# Shaping a minibinder against a Rhodoblastus response regulator

A lone aspartate sits in a loop beside an otherwise helical site, where hydrophobic side chains mingle with arginines and a lysine. This site belongs to our target, a response regulator from Rhodoblastus.

Target sequence: MTDRTPACLTRLLVVDDDLIQRRLVAKIAAQVNHQVTEADSVAAAEAVLARAAQTGAPIDCVTVDLGLGDGLGADVLHLIADHCPQAQVLLVTGASGRPLQDTLQVARETRLEIHDVFIKPVDLVALRASLWRAREVLWAKRDAP

Starting 66-residue binder: QHEEELRKDIKRLKRILKQLEHKAKSANDEEKELYRQDLEIAREVLDEAEEQRERRRRRAKKKKKQ

Modelled complex:
Amino acid sequence: MTDRTPACLTRLLVVDDDLIQRRLVAKIAAQVNHQVTEADSVAAAEAVLARAAQTGAPIDCVTVDLGLGDGLGADVLHLIADHCPQAQVLLVTGASGRPLQDTLQVARETRLEIHDVFIKPVDLVALRASLWRAREVLWAKRDAP
Amino acid sequence: QHEEELRKDIKRLKRILKQLEHKAKSANDEEKELYRQDLEIAREVLDEAEEQRERRRRRAKKKKKQ
Repeated sequence: MTDRTPACLTRLLVVDDDLIQRRLVAKIAAQVNHQVTEADSVAAAEAVLARAAQTGAPIDCVTVDLGLGDGLGADVLHLIADHCPQAQVLLVTGASGRPLQDTLQVARETRLEIHDVFIKPVDLVALRASLWRAREVLWAKRDAP
Repeated sequence: QHEEELRKDIKRLKRILKQLEHKAKSANDEEKELYRQDLEIAREVLDEAEEQRERRRRRAKKKKKQ
């Protein structure tokens, strides 16, 4: 049996410095058939995004916690725009208000698509459904207008 | 401190488990399976976090002896 894995697997990056939340998101994403990589900082996310783009397997989906220890979630949005601008983005935030609105403005300015927004504590069933639907959106975009 | 952050995370995760257990009890048959899958994941993550906490306590104790 020839095992020629398609080059276009759904690749998901979880960016979150909260160990528990990061592990939960990663395990749920893996169960709905994303190939998952984890980053616990802006710097780690940059390394993953840049390497994936260089190897011809850019990240398809990124979950971003807005409160990162070494920076802001908006900094990750700029990295996504630089390395994988077609990626679906899910935001996770501790609160609504100005920080979320500022991040959404960055997404609009960089033309990133925000697939979903979750307010902590994240509803795991809703997260699973959202991640499952993100693949449908990525499939639709490959035939892109 | 990392150890206190991990303790807070474990407490939060136990609350998440409790909420999932409650929702699973009131769910219809299809929804129950979704909550059960999330419960299994949450328990695995809790086990990982508690194991990490125990390893850190062992390492800190070993450092004091040296």

All structures here are computer models, and the binding outcomes are predicted from them, not measured. Each step modifies the running best, whose first and second helices face the target.

## Step 1: L to I at position 6, A to W at position 42

The predicted result for this variant is a loss relative to the running best. Originally, L6 in the first helix grazes target L19, and A42 in the second grazes target L24. The variant cannot be placed reliably. Tryptophan may crowd the interface, but either substitution could be responsible.

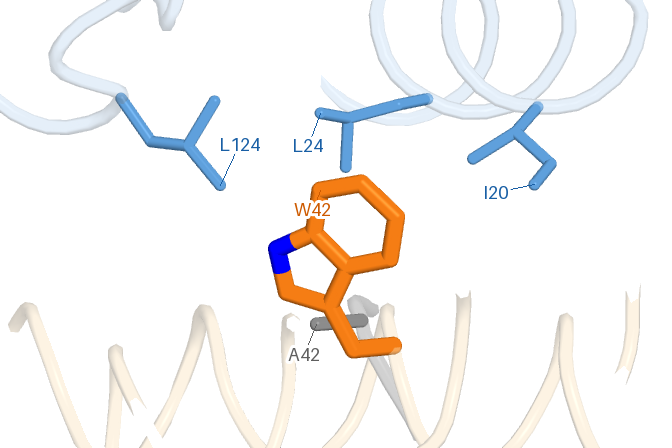
A to W at position 42 near target I20, L24 and L124, with the old side chain gray, the new orange and target residues blue. Here and below, any dashes link polar atoms that lie close in one sampled model; some don't hold up in repeat predictions, and the text doesn't count them.

## Step 2: I to Y at position 41, E to Q at position 44

Modeling suggests that these second-helix substitutions cost much affinity. I41 rests against target K27, I28 and Q31, while E44 forms a salt bridge with that lysine. The variant has no dependable placement, so added bulk and lost charge remain competing explanations.

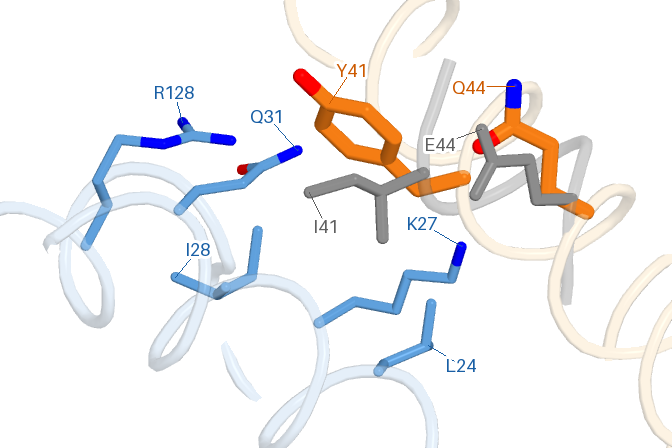
I to Y at position 41 and E to Q at position 44, with target K27, I28 and Q31.

## Step 3: Q to L at position 37

This second-helix substitution is expected to make binding more potent. Glutamine's hydrogen bond to target R128 gives way to leucine lying against it, and binder L34 now meets target V125. Arginine has a hydrocarbon stem, which plausibly suits leucine. This variant becomes the running best.

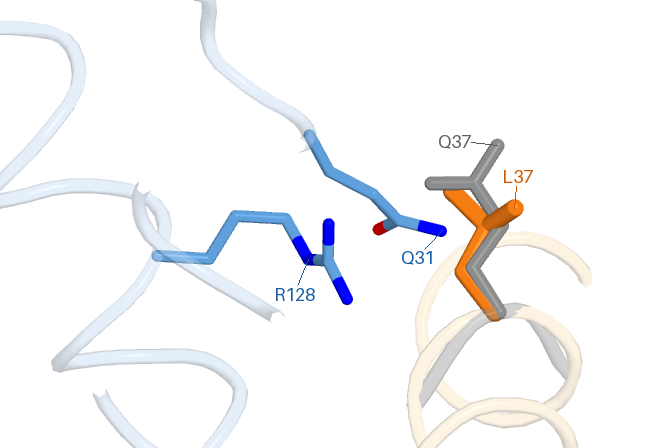
Q to L at position 37, with target Q31 and R128.

## Step 4: L to F at position 37, I to N at position 41

The computed result is a large loss. Phenylalanine keeps leucine's contact with target R128. Asparagine still touches target K27 and hydrogen-bonds to target Q31, but leaves target I28. Losing that nonpolar contact may matter, although phenylalanine could also contribute.

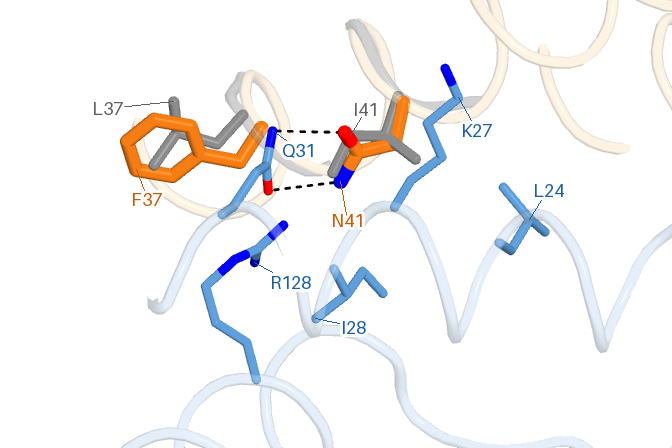
L to F at position 37 and I to N at position 41, with target K27, I28, Q31 and R128.

## Step 5: D to M at position 9, V to N at position 45

Modeling suggests that affinity falls sharply. D9, in the first helix, contacts target I20; V45, in the second, nestles among target R23, L24 and K27. The variant's placement is uncertain. Burying a polar amide at valine's central position could be costly, but is not tested alone.

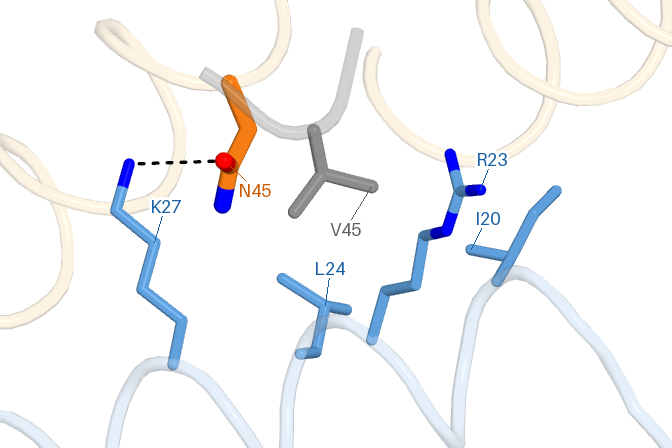
V to N at position 45, with target I20, R23, L24 and K27.

## Step 6: R to Q at position 12

This first-helix substitution is predicted to make binding far less potent. R12 pairs with the loop aspartate, target D18, and leans on target I20. Neutral glutamine merely brushes target P121, and binder L34 and E44 lose packing too. The salt bridge probably helps seat the whole binder.

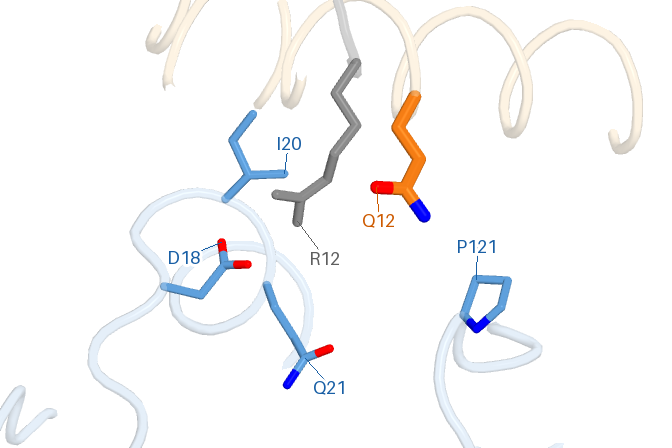
R to Q at position 12, with target D18, I20 and P121.

## Step 7: A to M at position 42

The predicted result is a loss. Where alanine skims target L24, methionine reaches target L124. The new contact does not explain the decline; perhaps the longer side chain hinders close approach.

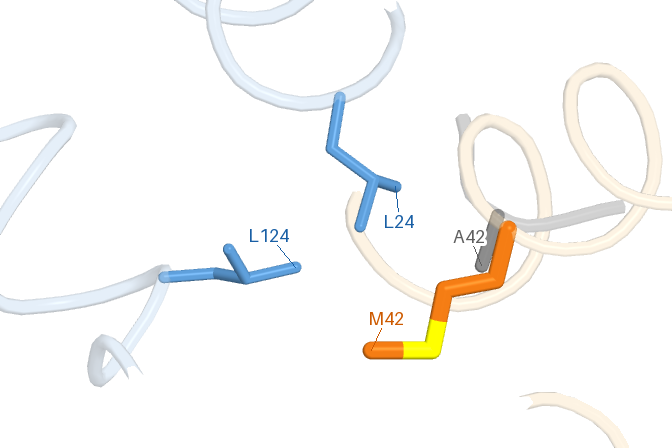
A to M at position 42, with target L24 and L124.

## Step 8: E to S at position 44

Modeling suggests that the binder retains its affinity. Serine stays against target K27, replacing glutamate's salt bridge with a hydrogen bond, so a charge here seems optional. The running best keeps E44.

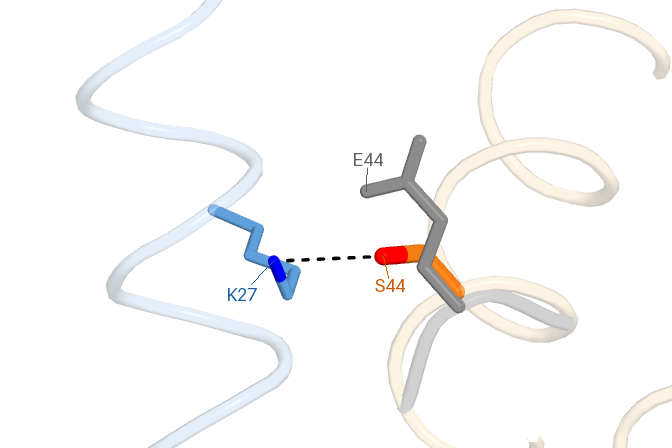
E to S at position 44, with target K27.

## Step 9: L to W at position 13, E to Y at position 48

This pair is expected to make binding less potent. In the first helix, tryptophan extends leucine's contact with target I20 to Q21 and L24. In the second, tyrosine lies against target L19 and R23, surrendering glutamate's salt bridges to target R23 and K27. The extra packing may not repay the lost charge pairing.

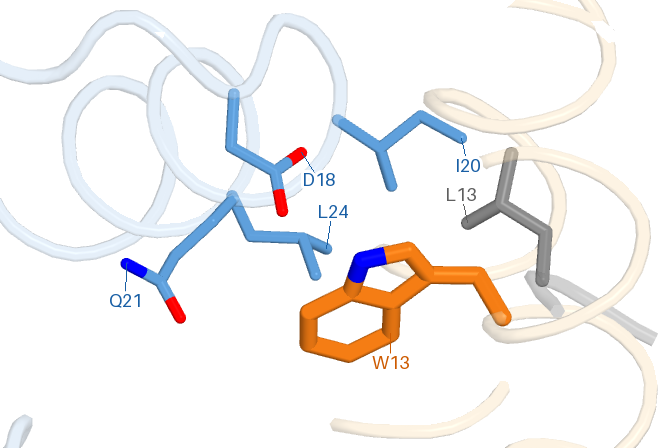
L to W at position 13, with target I20, Q21 and L24.

## Step 10: R to P at position 12, I to K at position 41

The computed result is a large loss. R12's bridge to target D18 becomes impossible, and no reliable binding arrangement emerges. Proline tends to disrupt helices, while lysine puts positive charge beside target K27, so either could hurt.

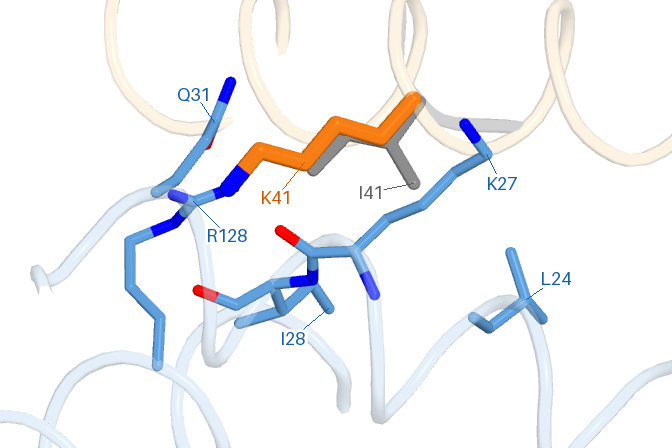
I to K at position 41, with the variant laid onto the earlier pose beside target K27, I28 and Q31.

## Step 11: D to N at position 9, I to A at position 41

Modeling suggests that the binder gains affinity. Asparagine preserves the contact with target I20 while removing a negative charge near target D18. Alanine keeps only target I28 of isoleucine's partners, and binder L37's backbone now hydrogen-bonds to target Q31. Reduced repulsion or a closer fit could explain the gain. Both substitutions enter the running best.

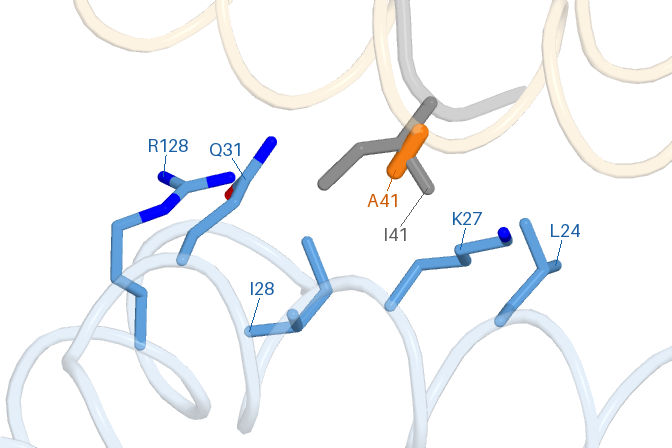
I to A at position 41, with target K27, I28 and Q31.

## Step 12: R to Q at position 12

In this new background, the substitution is predicted to make binding far less potent. Arginine's contacts with target D18 and I20 vanish, and glutamine finds no lasting partner. Binder L13 gains contact with target L24, apparently too little compensation.

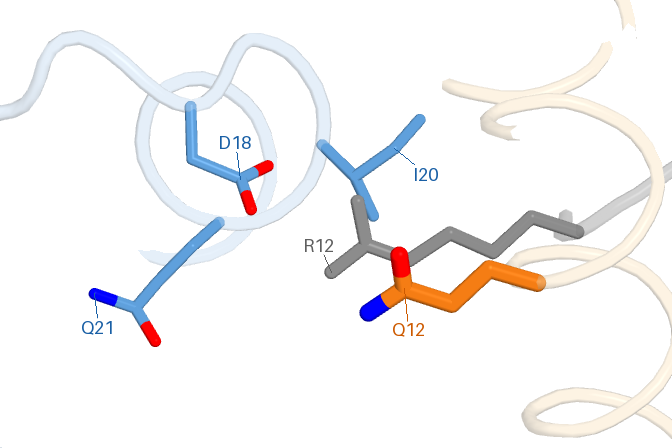
R to Q at position 12, with target D18, I20 and Q21.

## Step 13: L to A at position 13, H to R at position 22

The predicted result for these first-helix substitutions is a gain. Alanine only grazes target I20, which leucine pressed against; binder V45 now reaches that residue as binder R12 leaves it. Neither histidine nor arginine at position 22 consistently touches the target. Less bulk may let the helices settle, though the effects are not separated. The running best takes both.

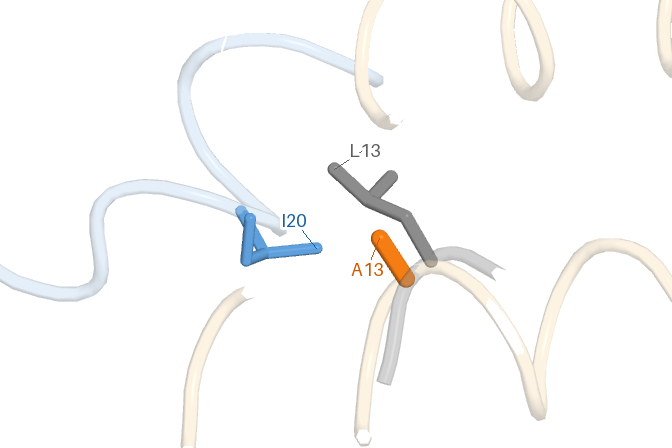
L to A at position 13, with target I20.

## Step 14: N to D at position 9, L to Q at position 37

Modeling suggests that restoring these starting residues costs much affinity. Aspartate adds target L19 to the contact with target I20, but brings negative charge back near target D18. Glutamine hydrogen-bonds to target R128 but loses leucine's contacts with target Q31. This agrees with step 3, without isolating either substitution.

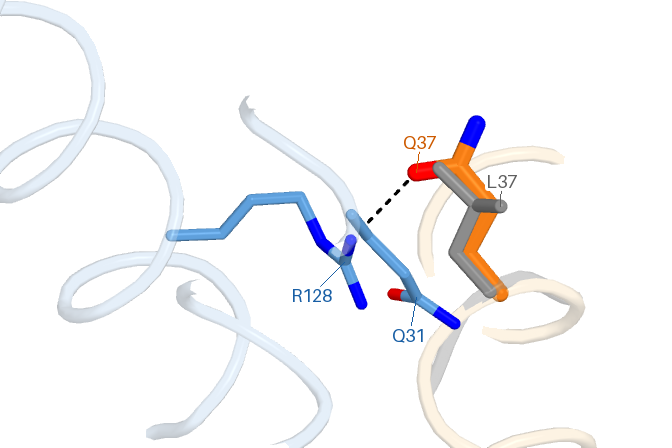
L to Q at position 37, with target Q31 and R128.

## Step 15: N to S at position 9, A to E at position 42

This pair is expected to make binding far less potent. Serine trades contact with target I20 for a hydrogen bond to target D18. Glutamate presses against target L24 and L124, an awkward setting for a charge. Binder D38 also nears the like-charged target D123, and binder L37 loses its backbone bond to target Q31, suggesting an unfavorable shift.

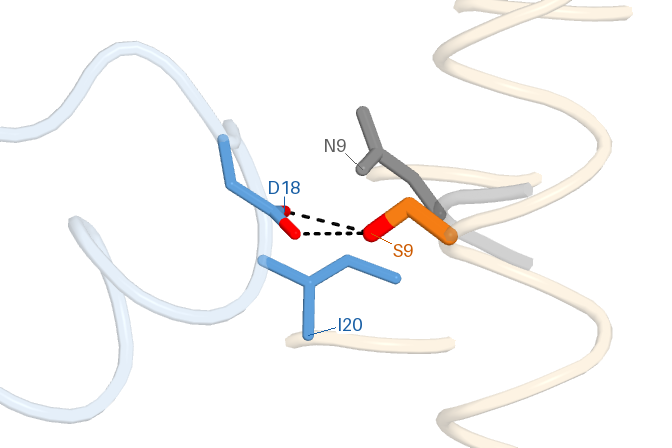
N to S at position 9, with the old binder laid onto the new pose beside target D18 and I20.

## Step 16: A to M at position 42

The computed result in this background is a large loss. Methionine turns alanine's light touch on target L24 into fuller contact. Despite some new contacts elsewhere, binder N9 leaves target I20 and binder L37 loses its bond to target Q31. Extra bulk here seems to displace the binder.

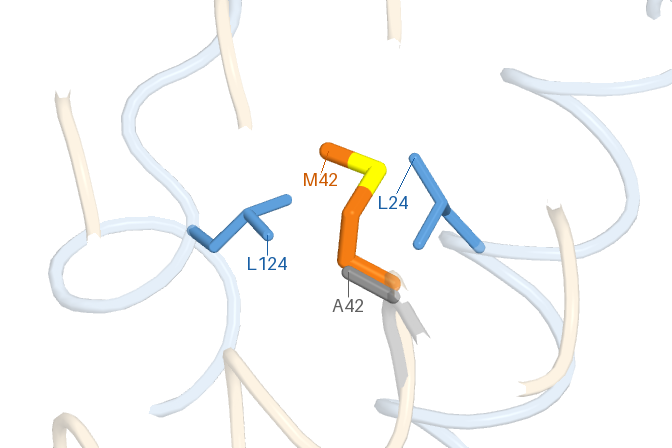
A to M at position 42, with target L24 and L124.

## Step 17: L to P at position 34, E to M at position 40

Modeling suggests that affinity holds steady with these second-helix substitutions. Proline preserves leucine's contact with target V125 and adds a backbone hydrogen bond to target R128. Methionine, like glutamate, only skims target Q31. Neither is carried forward.

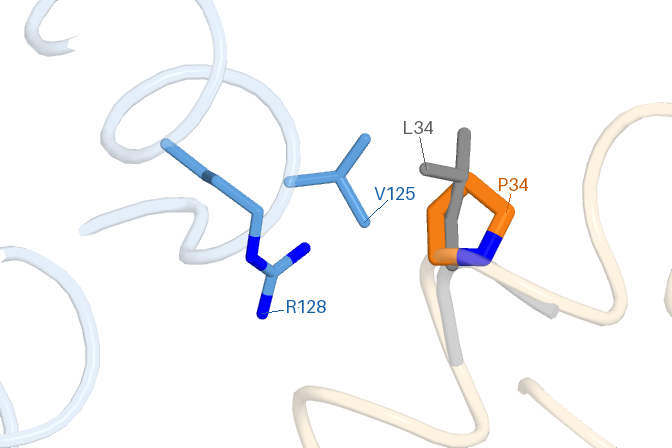
L to P at position 34, with target V125 and R128.

## The overall best design

The step 13 design, carrying N9, A13, R22, L37 and A41, is predicted to bind far better than the start, with a confidently modeled interface.

Final sequence: QHEEELRKNIKRAKRILKQLERKAKSANDEEKELYRLDLEAAREVLDEAEEQRERRRRRAKKKKKQ

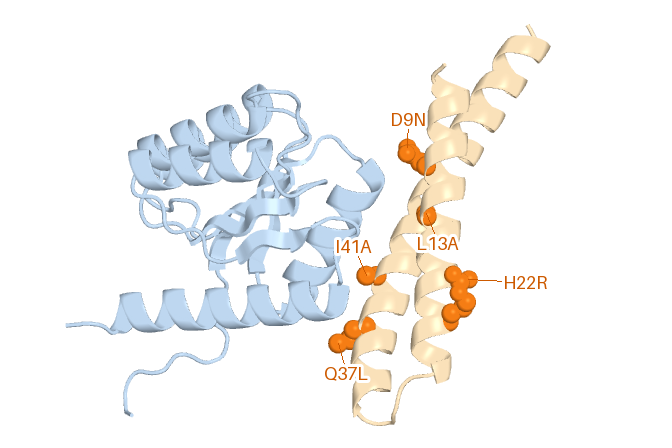
The final complex, with the target pale blue, the binder pale orange and side chains differing from the start as orange spheres.

## What this target wants from a binder

The predictions most clearly favor arginine at binder position 12 opposite target D18, leucine at 37 against target R128, and alanine at 42 near target L24. From paired substitutions, they tentatively favor neutral asparagine at 9, small residues at 13 and 41, nonpolar valine at 45 beside target I20 and L24, and glutamate at 48 facing target R23 and K27.

Binder D38 also bridges to target R128, and binder I16 contacts target L24, though neither is varied. Positions 34, 40 and 44 appear more tolerant. The models argue against removing the positive charge at 12, enlarging position 42, or assuming that a bigger side chain with more contacts will bind better.